# Fitting a nanobody to a UPF0102 protein

A tryptophan on a helix, close to an arginine and a lysine, offers a broad aromatic surface on the UPF0102 protein G4O08_08545 from an Anaerolineae bacterium. That patch and the nearby strands and loops formed the site for a 114-residue nanobody. All structures and outcomes here are model predictions, untested at the bench.

Target sequence: MSRARRKMGMWGEKVAAAYLAERGYEILERNVRNAEGELDIVAKQGDWIVFVEVKARGSQEFGSPEEALTVSKQDRLRKTAWAYLEERECLDALWRIDVVAIEGTQAGGVDRLEHYEYAVGGGMNP

Starting nanobody: DVQLQESGGGLVQAGGSLRLSCAASGSISSMNNVGWWRQAPGKEREFVARIVSGRTATLADSVKGRFTISIDSAENTLALQMNRLKPEDTAVYYCFAQSMNFYWGQGTQVTVSS

Numbering is sequential along each chain, with no antibody scheme applied. At the start, the nanobody's CDR3 lay against the target's Arg78, Lys79, Trp82 and Trp95, while CDR1 and CDR2 met the target loop from Asp92 to Leu94. Each variant was made from, and compared with, the best design so far, called the working design.

## 1. Gln98Val and Met100Thr

Together, Gln98Val and Met100Thr in CDR3 were predicted to be strongly deleterious. Gln98 had rested against the target's Trp95 and hydrogen-bonded to its backbone, while Met100 had reached the target's Arg78, Lys79 and Trp82. The variant could not be placed reliably. Both replacements are shorter, and valine's side chain cannot hydrogen-bond.

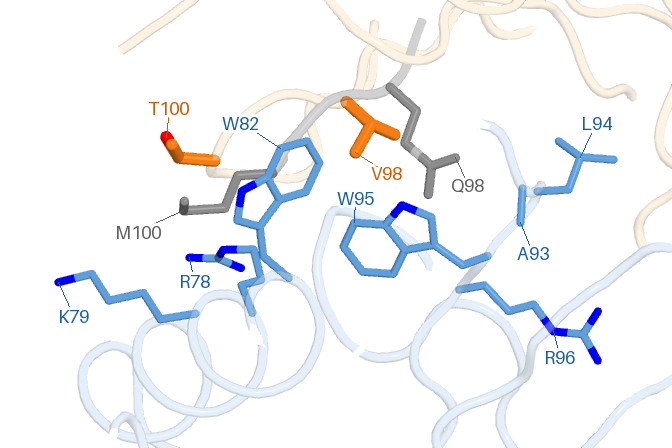
Met100Thr and Gln98Val near the target's Trp82 and Trp95, with old side chains gray, new ones orange and target residues blue. These views use one predicted model apiece and draw its polar contacts as dashes; the text follows the consensus of the predictions, so the two can differ.

## 2. Asn32Val, Arg50Val and Phe102Trp

Combining Asn32Val, Arg50Val and Phe102Trp was predicted to be deleterious. Asn32 in CDR1 had only grazed the target, but Arg50 in CDR2 had bonded to the backbone of the target's Asp92, and Phe102 had nestled by its Trp95 and Arg96. With the new binding mode uncertain, no swap could be singled out.

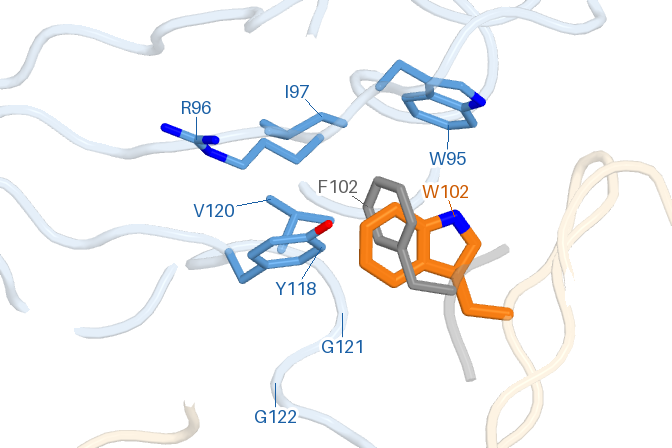
Phe102Trp near the target's Trp95, Arg96 and Tyr118.

## 3. Asn33Lys and Ser53Thr

Asn33Lys with Ser53Thr came out as strongly deleterious in the prediction. Asn33 had hydrogen-bonded to the target's Ala93 backbone, and Ser53 to its Asp92. No dependable complex emerged; a long lysine or an added methyl group may have fitted poorly against this loop.

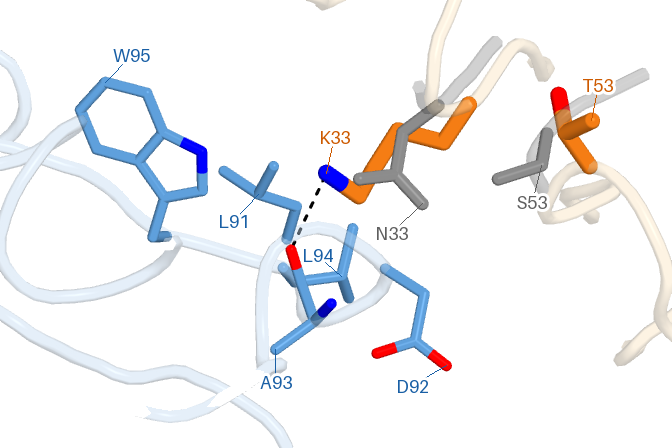
Asn33Lys and Ser53Thr beside the target's Asp92, Ala93 and Leu94.

## 4. Met100Tyr and Asn101Tyr

Met100Tyr and Asn101Tyr were jointly predicted to be beneficial. Tyr100 kept methionine's contacts with the target's Arg78, Lys79 and Trp82, and Tyr101 lay against Arg78 where asparagine had made a hydrogen bond. Aromatic rings pair well with cationic side chains and tryptophan, which may explain the gain.

Elsewhere, the nanobody's Asn33 added a bond to the target's Asp92 backbone, and its Phe102 left the target's Trp95 and Arg96 and touched Trp48. Both tyrosines entered the working design.

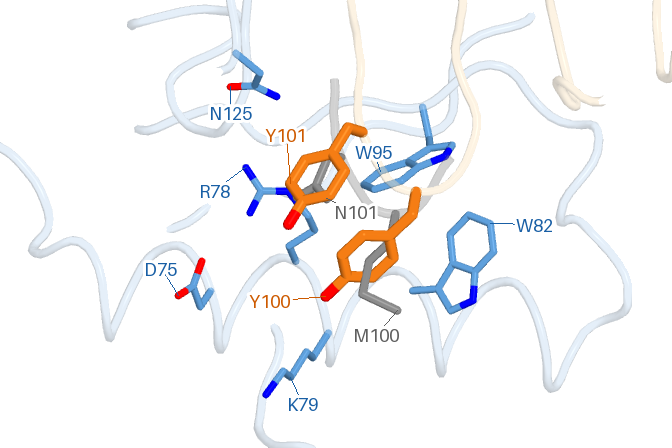
Met100Tyr and Asn101Tyr near the target's Arg78, Lys79 and Trp82.

## 5. Tyr100Leu and Tyr101Met

The prediction for Tyr100Leu with Tyr101Met was strongly deleterious. Leu100 still touched the target's Arg78, Lys79 and Trp82, and Met101 still met Arg78, though the nanobody's Phe102 lost the target's Tyr118. Reaching the same helix residues with aliphatic chains was apparently no substitute for the tyrosine rings.

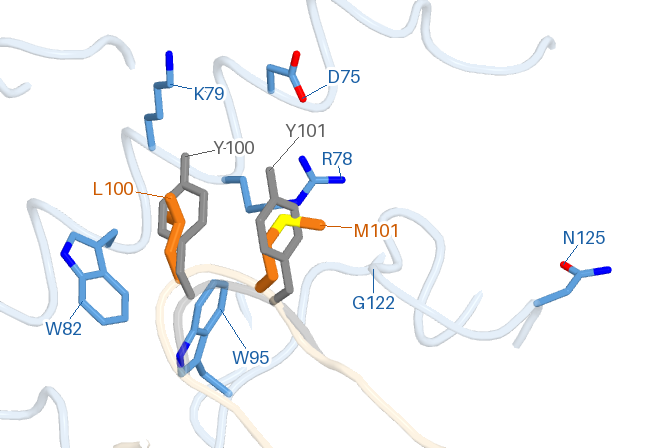
Tyr100Leu and Tyr101Met near the target's Arg78, Lys79 and Trp82.

## 6. Arg50Gly and Tyr100Phe

Pairing Arg50Gly with Tyr100Phe was predicted to be strongly deleterious. Glycine removed the side chain that had met the target's Asp92 and Leu94, while phenylalanine took away the hydroxyl at position 100. The resulting arrangement was too uncertain to separate these effects.

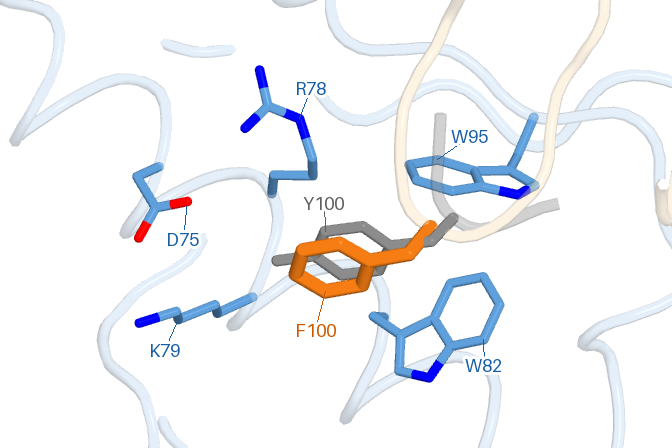
Tyr100Phe near the target's Asp75, Arg78, Lys79 and Trp82.

## 7. Arg50Lys, Ser99Ala and Tyr103Glu

As a set, Arg50Lys, Ser99Ala and Tyr103Glu were predicted to be strongly deleterious. Lys50 stayed against the target's Leu94 but lost arginine's bond to the Asp92 backbone. Ala99 remained peripheral, and Glu103 gave up a faint contact with the target's Gly123. Positive charge alone may not replace arginine's hydrogen-bonding geometry, although the other swaps could share the blame.

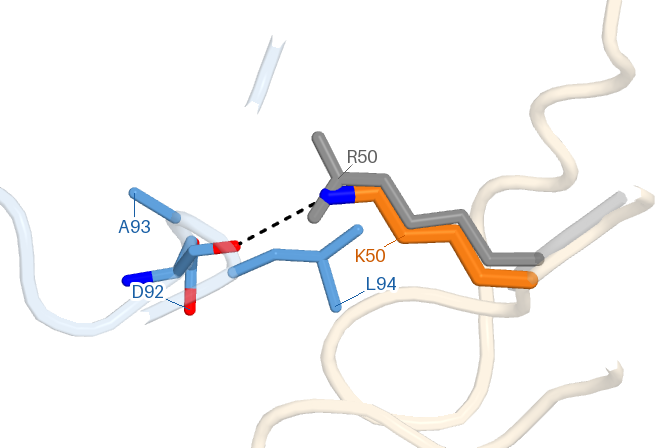
Arg50Lys beside the target's Asp92, Ala93 and Leu94.

## 8. Gln98Phe and Phe102Pro

Gln98Phe plus Phe102Pro gave a strongly deleterious prediction. Gln98 had bonded to the target's Trp95 backbone, and Phe102 had touched its Trp48 and Tyr118. The variant had no trustworthy placement. Phenylalanine cannot make glutamine's bond, and proline may have distorted CDR3.

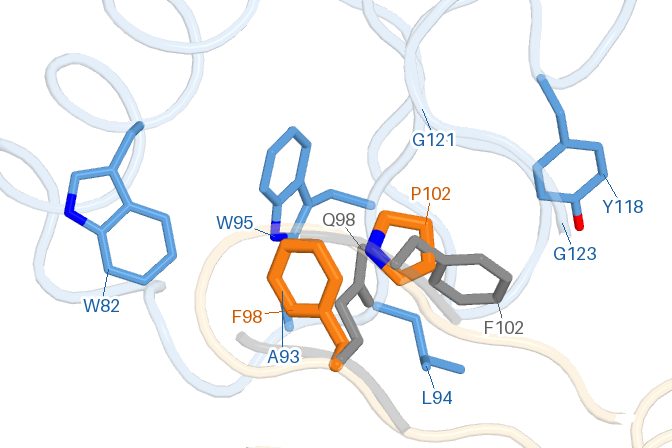
Gln98Phe and Phe102Pro, laid onto the earlier design's pose, near the target's Trp95 and Tyr118.

## 9. Tyr100Lys and Tyr101Lys

Introducing Tyr100Lys and Tyr101Lys was predicted to be strongly deleterious. Lys100 kept contact with the target's Trp82 but lost Arg78 and Lys79, and Lys101 put a positive charge near Arg78. Repulsion from this basic patch probably compounded the loss of the rings.

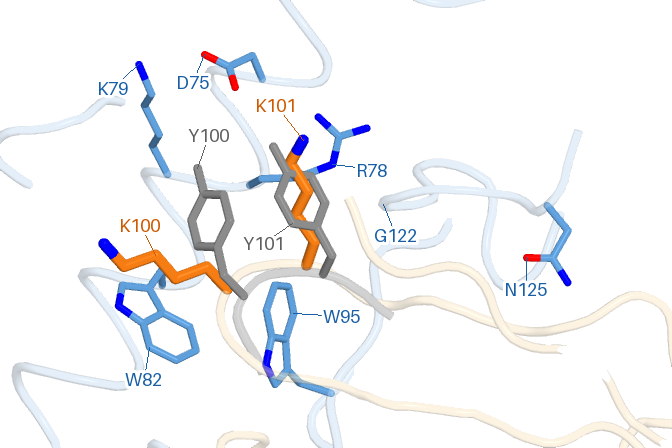
Tyr100Lys and Tyr101Lys near the target's Arg78, Lys79 and Trp82.

## 10. Phe96Val and Ser99Met

The swaps Phe96Val and Ser99Met were predicted to be strongly deleterious together. Phe96 had leaned on the target's Leu94, while Ser99 had just brushed its Trp82 and Trp95. How the variant would sit was unclear. Valine may have left a gap, or methionine may have been too bulky.

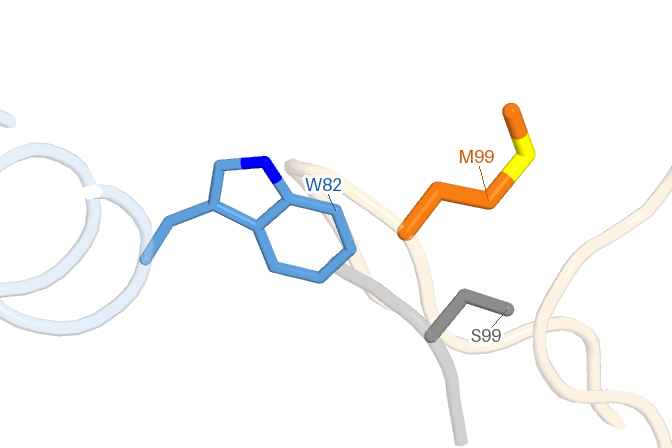
Ser99Met beside the target's Trp82.

## 11. Asn32Val and Phe96Ile

For Asn32Val with Phe96Ile, the predicted effect was deleterious. Val32 touched the target's Asp92 where asparagine had touched Leu91. Ile96 made no lasting contact, and the nanobody's Phe47 also came away from the target's Leu94. Thinner hydrophobic cover around that leucine was a plausible cost.

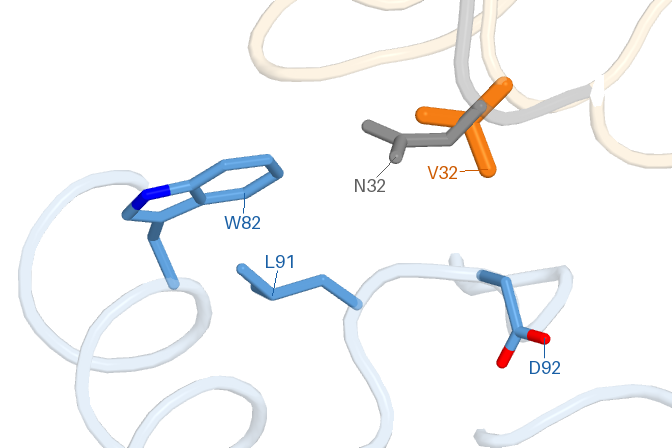
Asn32Val near the target's Trp82, Leu91 and Asp92.

## 12. Gln98Phe and Tyr101Val

Gln98Phe alongside Tyr101Val was predicted to be strongly deleterious. These swaps removed the amide bonded to the target's Trp95 backbone and the ring against its Arg78, and no convincing complex formed. A failure to find a reliable fit had accompanied every replacement of Gln98, suggesting that its bond helped position CDR3.

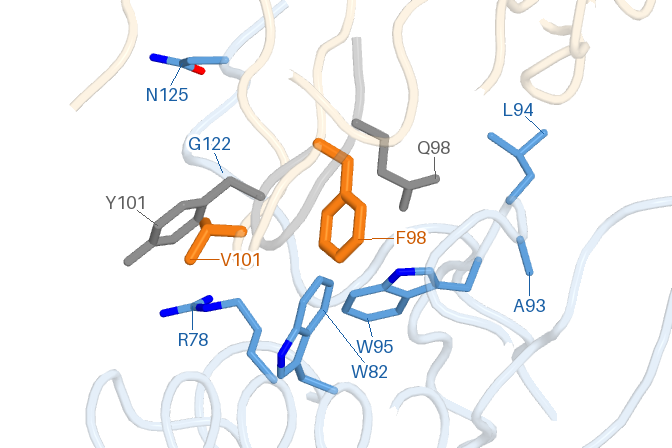
Gln98Phe and Tyr101Val near the target's Arg78 and Trp95.

## 13. Asn33Ile and Thr58Ile

The combination of Asn33Ile and Thr58Ile was predicted to be beneficial. Ile33 traded asparagine's backbone hydrogen bonds for close contact with the target's Asp92, Ala93 and Leu94. Position 58, in CDR2, had no persistent target contact before or after.

The nanobody's Arg50 exchanged its bond to the target's Asp92 backbone for a salt bridge with Asp47. Framework Trp37 gained the target's Leu94 as framework Phe47 lost it, and Phe96 took over from Phe102 against the target's Trp48. This rearrangement may have contributed to the gain. Both isoleucines joined the working design.

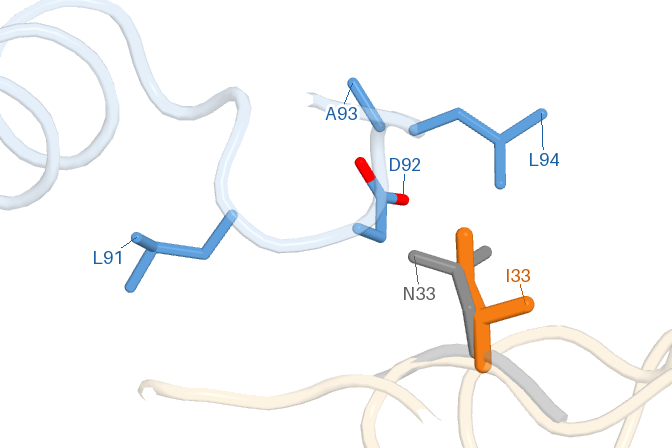
Asn33Ile beside the target's Asp92, Ala93 and Leu94.

## 14. Ile33Asn, Ser99Gly and Phe102Gly

Taken together, Ile33Asn, Ser99Gly and Phe102Gly were predicted to be beneficial. The restored Asn33 bonded to the backbone of the target's Asp92 and Ala93, and neighboring Asn32 gained a bond to the target's Leu91 backbone. Gly99 stayed marginal, while Gly102 gave up phenylalanine's packing against the target's Tyr118, Val120 and Gly121.

The added hydrogen bonds, or a CDR3 free to settle differently, may have outweighed that loss. All three swaps were carried into the working design.

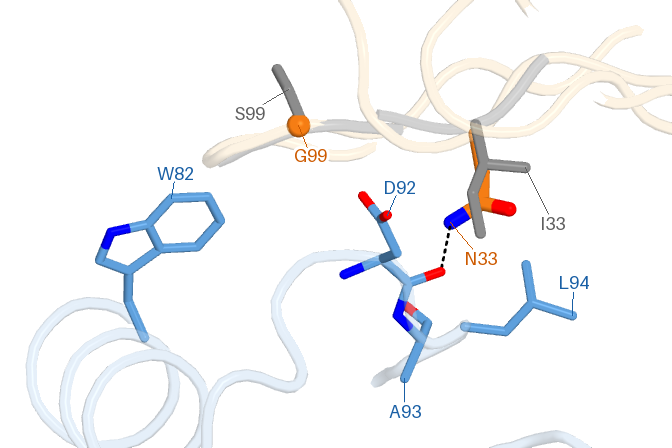
Ile33Asn and Ser99Gly near the target's Trp82, Asp92, Ala93 and Leu94.

## 15. Phe96His and Tyr101Leu

Phe96His coupled with Tyr101Leu was predicted to be strongly deleterious. His96 made a hydrogen bond to the target's Tyr118 in place of phenylalanine's contact with Trp48, and Leu101 still touched the target's Arg78. The new bond apparently could not offset a more polar ring at 96, the missing ring at 101, or both.

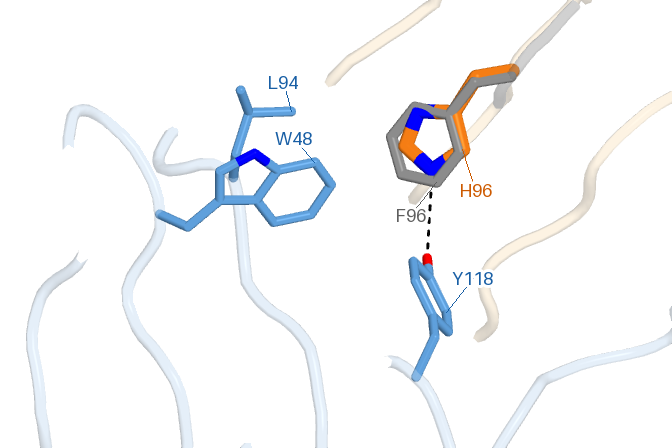
Phe96His near the target's Trp48, Leu94 and Tyr118.

## 16. Tyr100Phe and Gly102Val

With Tyr100Phe and Gly102Val, the predicted outcome was strongly deleterious. Phe100 retained the target's Arg78, Lys79 and Trp82, and Val102 gained a backbone-to-backbone bond with its Gly123. The nanobody's Asn32 lost its bond to the target's Leu91, while Phe96 regained Leu94. These modest changes did not readily explain so large a drop.

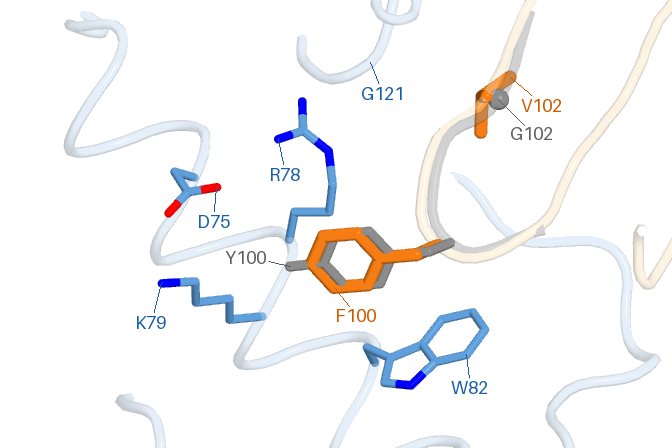
Tyr100Phe and Gly102Val near the target's Arg78, Trp82 and Gly121.

## 17. Asn32His, Ser53Tyr and Tyr100Lys

The trio Asn32His, Ser53Tyr and Tyr100Lys was predicted to be strongly deleterious. His32 kept the bond to the target's Leu91 backbone and reached Trp82, but neither it nor Tyr53 preserved a hydrogen bond to the target's Asp92. Lys100 again held only Trp82 on the target helix. Losses at both the acidic loop and the basic patch probably mattered.

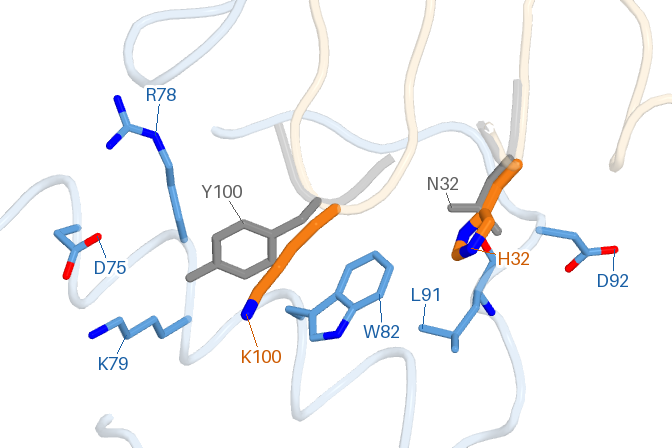
Asn32His and Tyr100Lys near the target's Arg78, Trp82, Leu91 and Asp92.

## What this target wants from a binder

Variant 14 was the best overall, predicted to be far better than the start, with a confidently modelled interface. It carried Thr58Ile, Ser99Gly, Met100Tyr, Asn101Tyr and Phe102Gly.

Final nanobody: DVQLQESGGGLVQAGGSLRLSCAASGSISSMNNVGWWRQAPGKEREFVARIVSGRTAILADSVKGRFTISIDSAENTLALQMNRLKPEDTAVYYCFAQGYYGYWGQGTQVTVSS

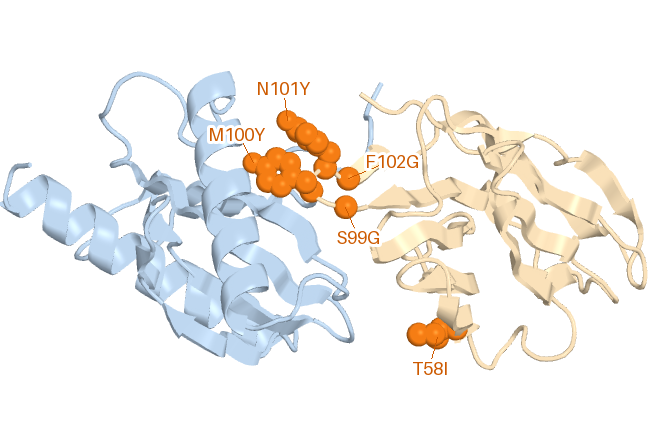
The final complex, with the target pale blue, the nanobody pale orange and side chains that differ from the start as orange spheres.

Because swaps always came in groups, each position's role remained an inference. The predictions favored tyrosines at nanobody positions 100 and 101 against the target's Arg78, Lys79 and Trp82, with Gln98 bonding to its Trp95 backbone. At the target's Leu91 to Ala93 loop, they favored compact hydrogen-bonding side chains in Asn32, Asn33 and Ser53, although isoleucine was also accommodated at 33.

The nanobody's Arg50 paired with the target's Asp47, and its aromatic Trp37, Phe96 and Trp104 covered the target's Trp48, Leu94 and Tyr118. Glycine suited nanobody positions 99 and 102 in the best design.

The predictions argued against lysines facing the basic helix, replacing either CDR3 tyrosine, shortening Arg50, removing the Gln98 amide, or making position 96 smaller or more polar.